A glutamine, able both to donate and to accept hydrogen bonds, sits between a glutamate and a leucine on a helix of FlaI, a flagellar rod protein from Vibrio. The surface around it is our target, and the binder is a nanobody.

Target: MHLRSEFEQLLDVFCEVNHNMSDCLIQEEIDTEEITSLVDTREQLLQKLLQLISQNGQLASLDKWQNAIEETQAIAGLMQEKTNQIGLSLRKYQHGKRSVQQYRKFI

Starting nanobody: EVKLVESGGGLVQPGGSLRLSCAASGFTFRFFIMGWYRQTPGKQRDLVADILSPTLITYGDSVKGRFTISRDNTKNTVYLQMNSLKPEDTAVYYCARTRRIGSPSGAYWGQGTQVTVSS

Predicted structure:
């Protein structure tokens, strides 16, 4: 698969996972099992996306990638507000936030 | 409620083929890792294959080149095409929804389907 095509396919899934996380977090009663699974899935997608960026740094300049970073950081804030409700480990939440922040330096 | 229903197991001769299917419900299928594990009596469940996307797939070493995992997100179904079957492939095959690619962490399991490879 072409590197840019692989990146765009994975980024589509990453963005949809973010959207589902936002939808889950705005519910009156948050499904903690679902949000935990979505966090794990998003982290694995992020690791692969960052690997592809390491192979071609111009991928980080795509508007869709930059928008996805901004959305991820907004979700991290929302998760912090909901921490008592969702019961997620702060380590998992902070790990995802730090990975994205590494790439904010290049925007 | 998460529900995973396997089908397609059976008796087949060495060198034969089978296709397993797993119908999933109770969650947003396209966002979750789906996989196949197998177990023989007295042993742990071993990873056969799992998939998050067409470009994020793991195969167990003993099945690489012979088995192919795929998923159809419009049908909420994951498949395992098993070719060049060997007696060593005899096991109960379980569909799983898991949290980490390559790992049974946080797994939800189906009931399993028996695959028997015997001459």
């Amino acid at each position: 698969m072409h590197l840019r095509s692989e990146f765009e396919q994975l980024l589509d899934v990453f963005c949809e996972v973010n959207h589902n996380m936002s939808d889950c977090l705005i519910q009156e009663e948050i499904d903690t099992e679902e949000i935990t699974s979505l966090v794990d899935t998003r982290e694995q997608l992020l690791q692969k996306l960052l690997q592809l960026i390491s192979q071609n740094g111009q991928l980080a300049s795509l508007d869709k990638w930059q928008n996805a970073i901004e959305e991820t950081q907004a979700i991290a804030g929302l998760m912090q507000e909901k921490t008592n409700q969702i019961g997620l480990s702060l380590r998992k939440y902070q790990h995802g936030k730090r990975s994205v922040q590494q790439y904010r330096k290049f925007i | 409620e998460v529900k995973l229903v396997e089908s397609g197991g059976g008796l087949v001769q060495p060198g034969g083929s089978l296709r397993l299917s797993c119908a999933a419900s109770g969650f947003t299928f396209r966002f979750f890792i789906m996989g196949w594990y197998r177990q023989t009596p007295g042993k742990q469940r071993d990873l056969v294959a799992d998939i998050l996307s067409p470009t994020l797939i793991t195969y167990g070493d003993s099945v690489k080149g012979r088995f192919t995992i795929s998923r159809d997100n419009t049908k909420n179904t994951v498949y395992l095409q098993m070719n060049s079957l060997k007696p060593e492939d005899t096991a109960v095959y379980y569909c799983a929804r898991t949290r980490r690619i390559g790992s049974p962490s946080g797994a939800y399991w189906g009931q399993g389907t028996q695959v028997t490879v015997s001459s």

That glutamine is target Q44; numbering runs sequentially along each chain, without an antibody scheme. Each candidate mutates the parent, the best binder so far. All structures and binding effects here come from computation rather than measurement.

## Candidate 1

Problem: Does R30K+I33E make the binder–target association less stable?

Solution: Yes, it is predicted to become less stable. In the parent's CDR1, R30 forms a salt bridge with target E16, and I33 grazes target Q44. Lysine keeps the charge but shortens the reach, while glutamate brings negative charge toward an acidic surface. Either could hurt, but the candidate has no reliable pose to inspect.

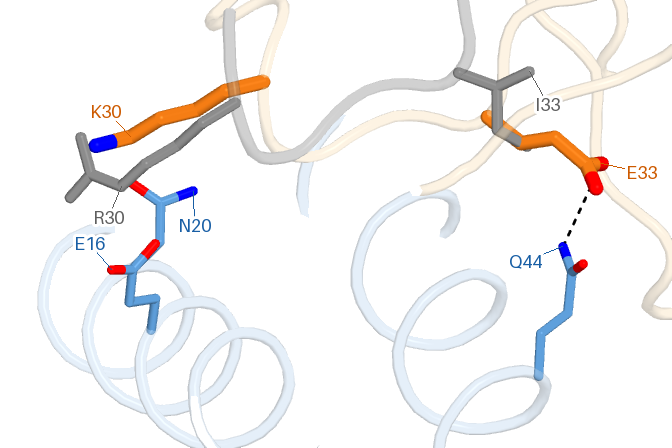
R30K+I33E, with old side chains gray, new ones orange, and target E16, N20 and Q44 blue. Here and below, any dashes link polar atoms that lie close in one sampled model; a bond that most other predictions lack is treated as absent in the text.

## Candidate 2

Problem: Is this binder improved by R30Y+I101M?

Solution: It appears not; predicted binding worsens. Tyrosine cannot reproduce the salt bridge to target E16. In CDR3, I101 hydrogen-bonds to target Q44 through its backbone, which methionine could also do, although the new complex is too uncertain to tell.

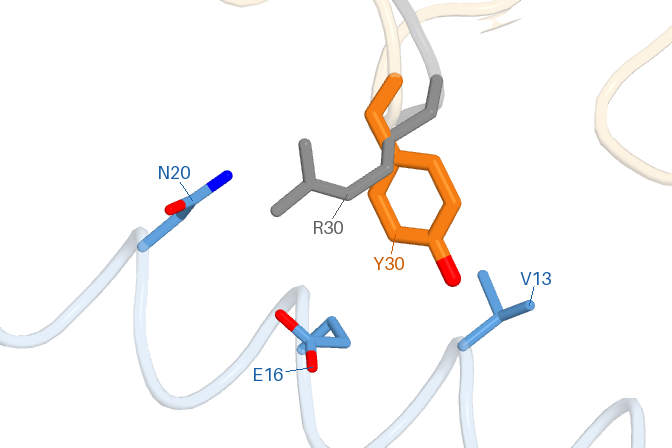
R30Y beside target V13, E16 and N20.

## Candidate 3

Problem: With R30Y+T55N, is binding tightened or loosened?

Solution: Loosened, by the look of the prediction. The charge facing target E16 disappears again, and asparagine replaces a CDR2 threonine that rests against target M1 and E6. No dependable pose emerges; the repeated R30Y is suspect, but never appears alone.

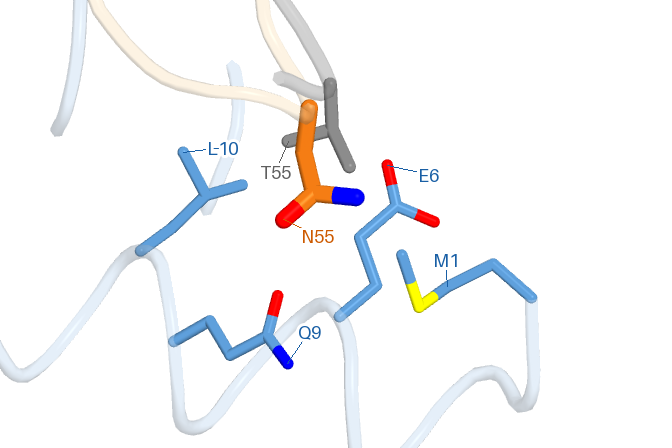
T55N with target M1, E6, Q9 and L10.

## Candidate 4

Problem: What is your verdict on F32Y+R100E: a help, a hindrance, or neither?

Solution: A predicted hindrance. The parent's F32 lies against target S37, while its R100 brushes target D40, E43 and Q44. The candidate's placement is unclear, but a glutamate beside two acids would plausibly be repelled.

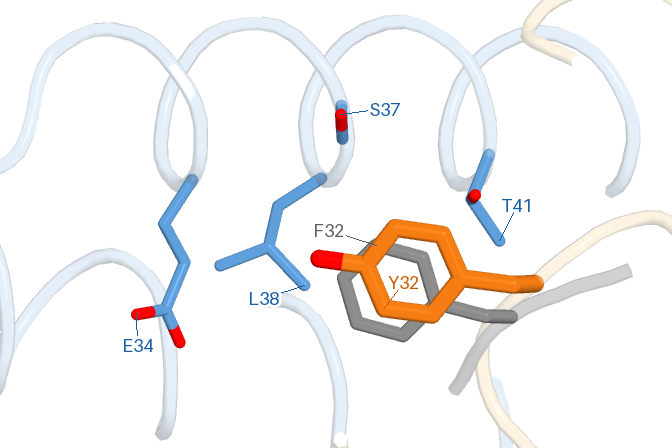
F32Y among target E34, S37, L38 and T41.

## Candidate 5

Problem: Does T28P+R99H destabilize the association?

Solution: Yes, the modelled association is less stable. Binder T28 only skims target N20 and E34, whereas binder R99 makes a backbone hydrogen bond to target Q44. Proline restricts the backbone, and histidine is shorter than arginine and mostly neutral. Without a trustworthy pose, both remain possible causes.

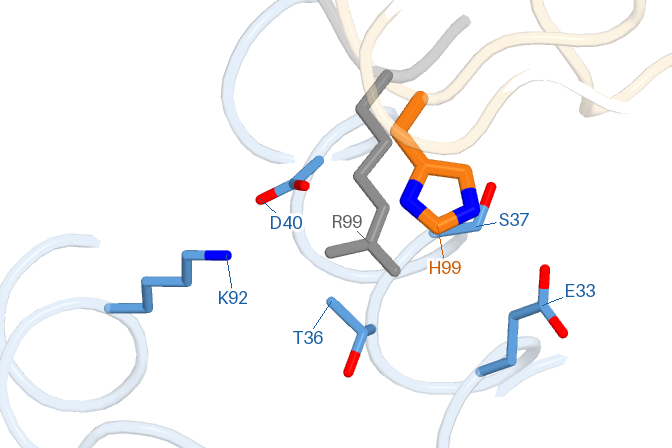
R99H near target E33, T36, S37 and D40.

## Candidate 6

Problem: Does I33F+R97N improve the binder?

Solution: Apparently not; computed binding worsens, leaving the starting design as parent. Both original contacts are faint: binder I33 with target Q44, and binder R97 with target E33 and S37. The candidate cannot be placed with confidence, so added bulk and lost charge are only guesses at the cause.

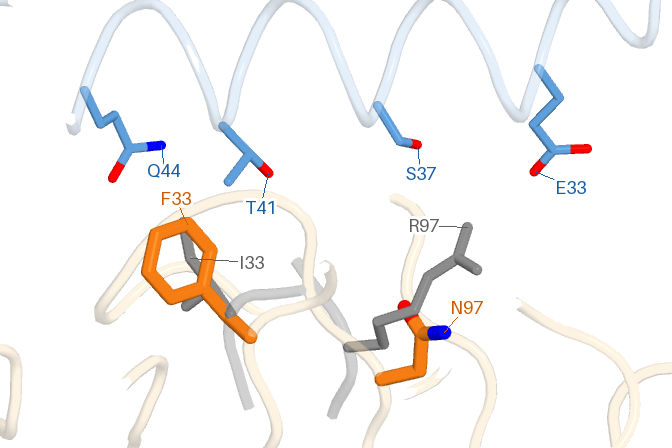
I33F+R97N with target E33, S37, T41 and Q44.

## Candidate 7

Problem: Does F32Y+I101L tighten or loosen binding?

Solution: It tightens predicted binding greatly, and this becomes the parent. Binder Y32 still rests on target S37, and binder L101 keeps the backbone hydrogen bond to target Q44, so these contacts explain little. Elsewhere, binder R100 gains a salt bridge with target D40, perhaps because CDR3 settles differently. Since F32Y also appears in candidate 4, R100E now looks the likelier culprit there.

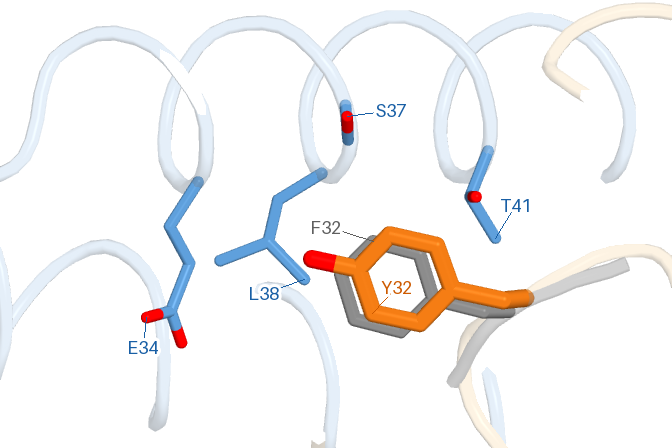
F32Y beside target E34, S37, L38 and T41.

## Candidate 8

Problem: Would you call L56W+R99L a help, a hindrance, or neither?

Solution: A large hindrance in the prediction, with no convincing pose. The parent's L56 leans on target K48, and its R99 backbone bonds to target Q44. Tryptophan may be too bulky, while leucine at 99 removes a positive charge that probably suits this acidic site.

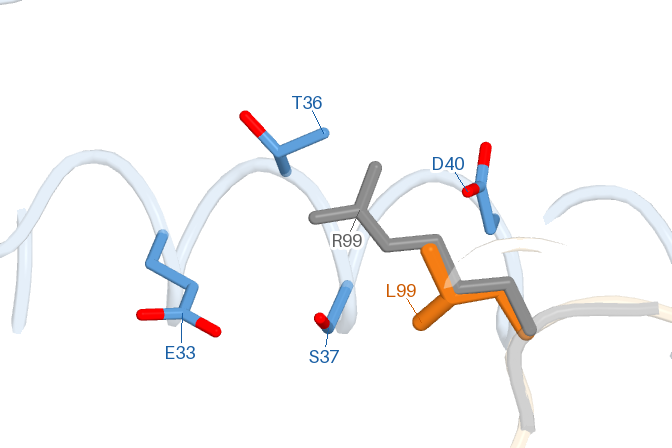
R99L laid onto the parent's pose, with target E33, T36, S37 and D40.

## Candidate 9

Problem: Is the association less stable with R30G+R100P?

Solution: Yes, it is computed to be far less stable. The two arginines form salt bridges with target E16 and D40, respectively, and neither replacement can. Any relief from removing the binder's charge near target K92 seems insufficient. Glycine and proline may also disturb the loops, though the resulting pose is unresolved.

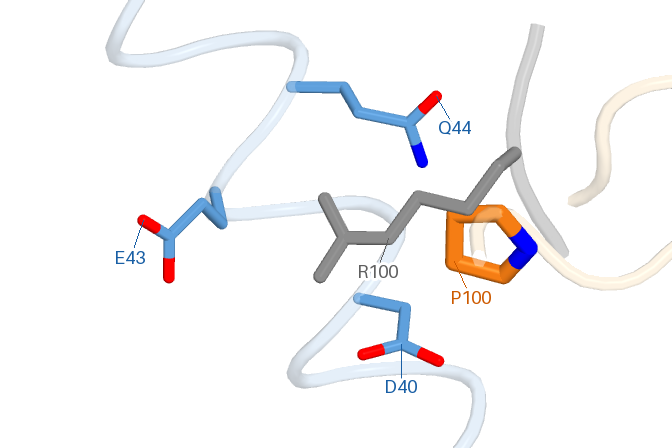
R100P laid onto the parent's pose, with target D40, E43 and Q44.

## Candidate 10

Problem: Is the binder better with T55N+L56W?

Solution: It appears not; expected binding worsens sharply. In this parent, T55 touches and hydrogen-bonds to target E6, and L56 meets target K48. Neither replacement can be located reliably. Each has now appeared in two losing pairs, so blame cannot be assigned.

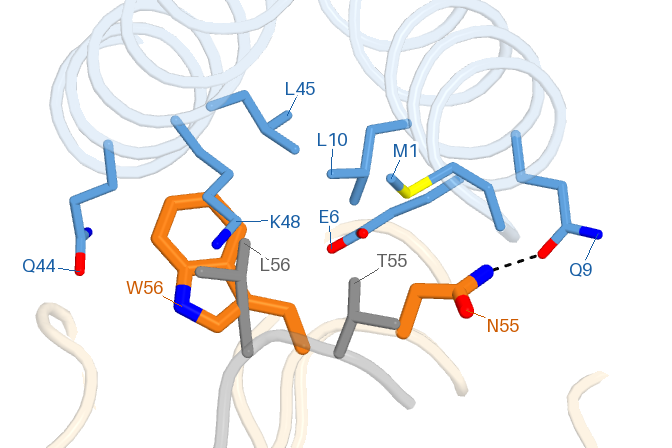
T55N+L56W with target E6, Q9, L45 and K48.

## Candidate 11

Problem: With R30I+Y108F, is binding tightened or loosened?

Solution: Loosened, according to the model. Binder I30 merely grazes target V13 and E16, giving up the salt bridge. Binder F108 lacks the hydroxyl that bonds to target E33 and finds no lasting contact. Both mutations remove a polar partner for a target acid, which probably explains the loss.

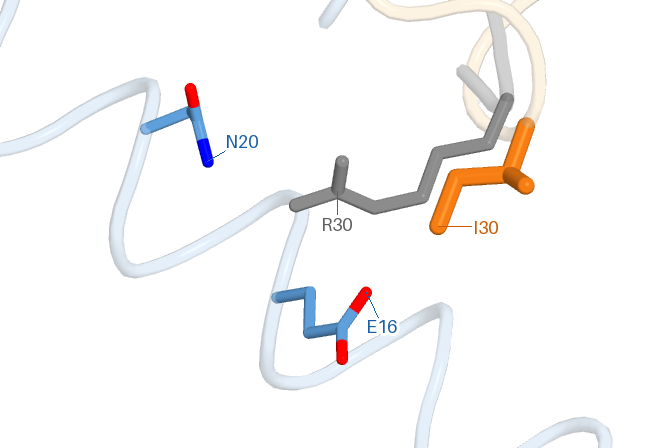
R30I beside target E16 and N20.

## Candidate 12

Problem: Your verdict on L52F+T55A: help, hindrance, or neither?

Solution: A large predicted help, and both mutations carry forward. Binder L52 contacts target T41 and L45; its replacement covers target V13, V17 and T41, a patch that plausibly suits a broad nonpolar ring. Binder A55 gives up the hydrogen bond to target E6 and rests against target Q9.

The pose shifts too. Binder R30 trades target E16 for a salt bridge with target D23 and a hydrogen bond to target N20. Binder T28 gains a hydrogen bond to target E34, while binder F31 leaves target E16 and V17. The gain may reflect this whole rearrangement.

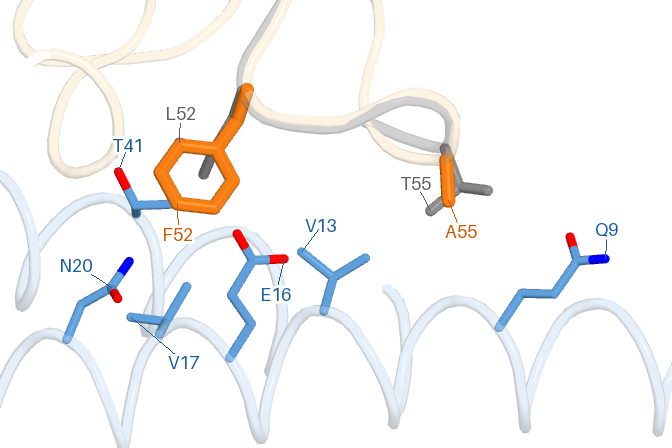
L52F+T55A, with the old binder laid onto the new pose, near target Q9, V13, V17 and T41.

## Candidate 13

Problem: Does R97N+R100N make the association less stable?

Solution: Yes, predicted stability falls. In the parent, R97 now forms a salt bridge with target E33; asparagine there makes no consistent contact. Binder N100 stays against target Q44 and adds a hydrogen bond to it, and binder T28 gains a backbone bond to target E34. The lost bridge seems to outweigh these additions.

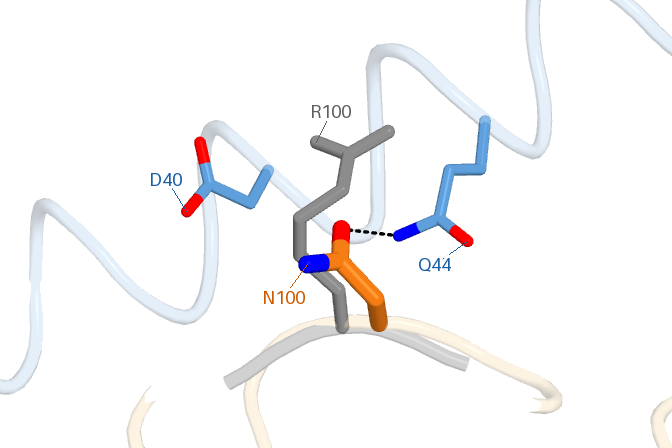
R100N with target D40 and Q44.

## Candidate 14

Problem: Is this binder improved by F31S+L56F?

Solution: It appears so; modelled binding improves, giving a new parent. Binder F31 contacts target N20, C24, E34 and L38. Serine keeps only the last two, but its hydroxyl can serve an acid, and it hydrogen-bonds to target E34. Binder F56 retains leucine's contacts with target L45 and K48 while reaching target T41 and Q44. Binder T28, R30 and F52 also gain contacts, so neither mutation earns sole credit.

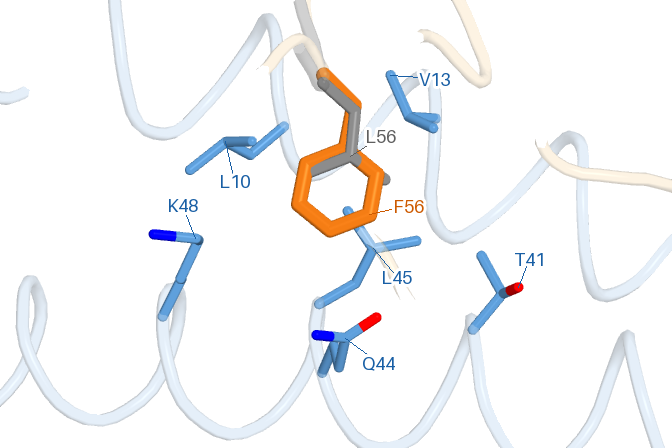
L56F among target T41, Q44, L45 and K48.

## Candidate 15

Problem: Is binding tightened or loosened by F56Y+R100T?

Solution: Seemingly neither, as computed, so the parent stays. Binder Y56 leaves target T41, reaches target L10 and V13, and hydrogen-bonds to target Q44. Binder T100 touches target D40 and Q44 but loses arginine's current salt bridge with target E43. Elsewhere, binder R99 gains a backbone bond to target T41, while binder S53 and A55 lose contacts. The gains and losses may simply cancel.

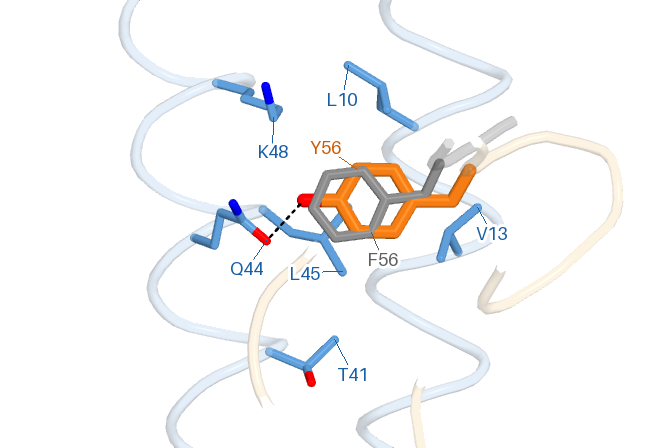
F56Y with target L10, V13, Q44, L45 and K48.

## Candidate 16

Problem: How would you judge R97N+R99N: a help, a hindrance, or neither?

Solution: A hindrance to predicted binding. The parent's R97 and R99 form salt bridges with target E33 and D40, respectively. Binder N97 holds no steady contact, and N99 only brushes target T36, S37 and D40. Binder R30 also loses its bridge to target D23. Short, neutral amides seem poor substitutes for long, charged side chains here.

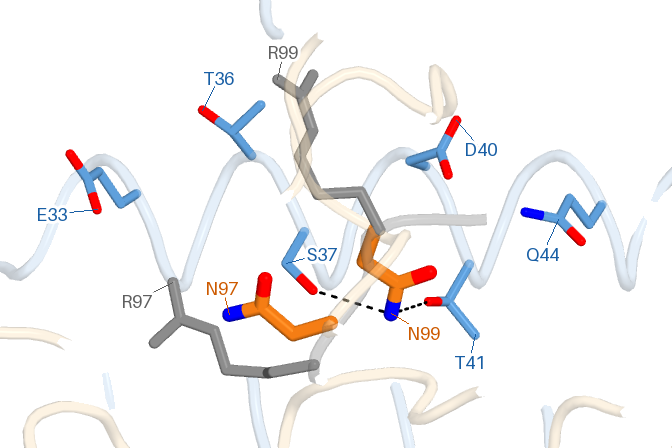
R97N+R99N near target E33, T36, S37 and D40.

## What the target wants

The best design is candidate 14, which carries F31S+F32Y+L52F+T55A+L56F+I101L. Its interface is modelled with confidence, and it is predicted to bind far better than the start.

Final nanobody: EVKLVESGGGLVQPGGSLRLSCAASGFTFRSYIMGWYRQTPGKQRDLVADIFSPAFITYGDSVKGRFTISRDNTKNTVYLQMNSLKPEDTAVYYCARTRRLGSPSGAYWGQGTQVTVSS

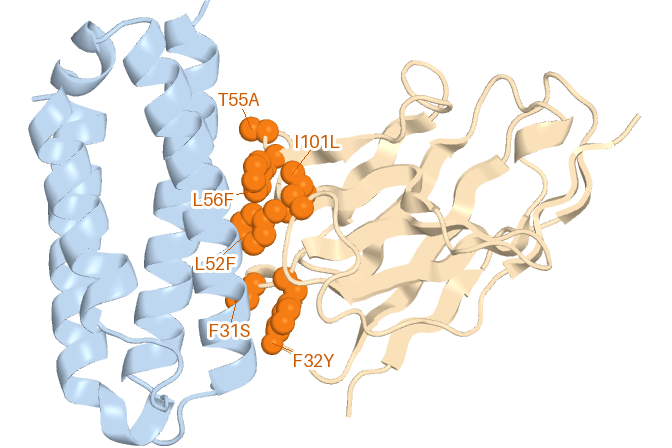
The final complex, with the target pale blue, the binder pale orange and mutated side chains as orange spheres.

The predictions favor arginines facing the target's acids: binder R30, R97, R99 and R100 pair with target D23, E33, D40 and E43, respectively. Position 100 looks the most negotiable, since threonine is tolerated alongside F56Y. They also favor hydroxyl-bearing residues, with binder T28, S31 and Y32 hydrogen-bonding to target E34, and binder Y108 to target E33.

In CDR2, the preferred arrangement places phenylalanine at 52 over target V13, V17 and T41, another at 56 against target L45 and K48, and a small alanine at 55. Target Q44, our opening glutamine, is met by binder F56, R100 and the backbone of L101.

The predictions discourage replacing binder R30, R97 or R99, or changing I33 to glutamate or phenylalanine. They also disfavor proline at 28 or 100, glutamate at 100, asparagine at 55, tryptophan at 56 and loss of the hydroxyl at 108. Because every mutation comes in a pair, each single-position preference remains an inference.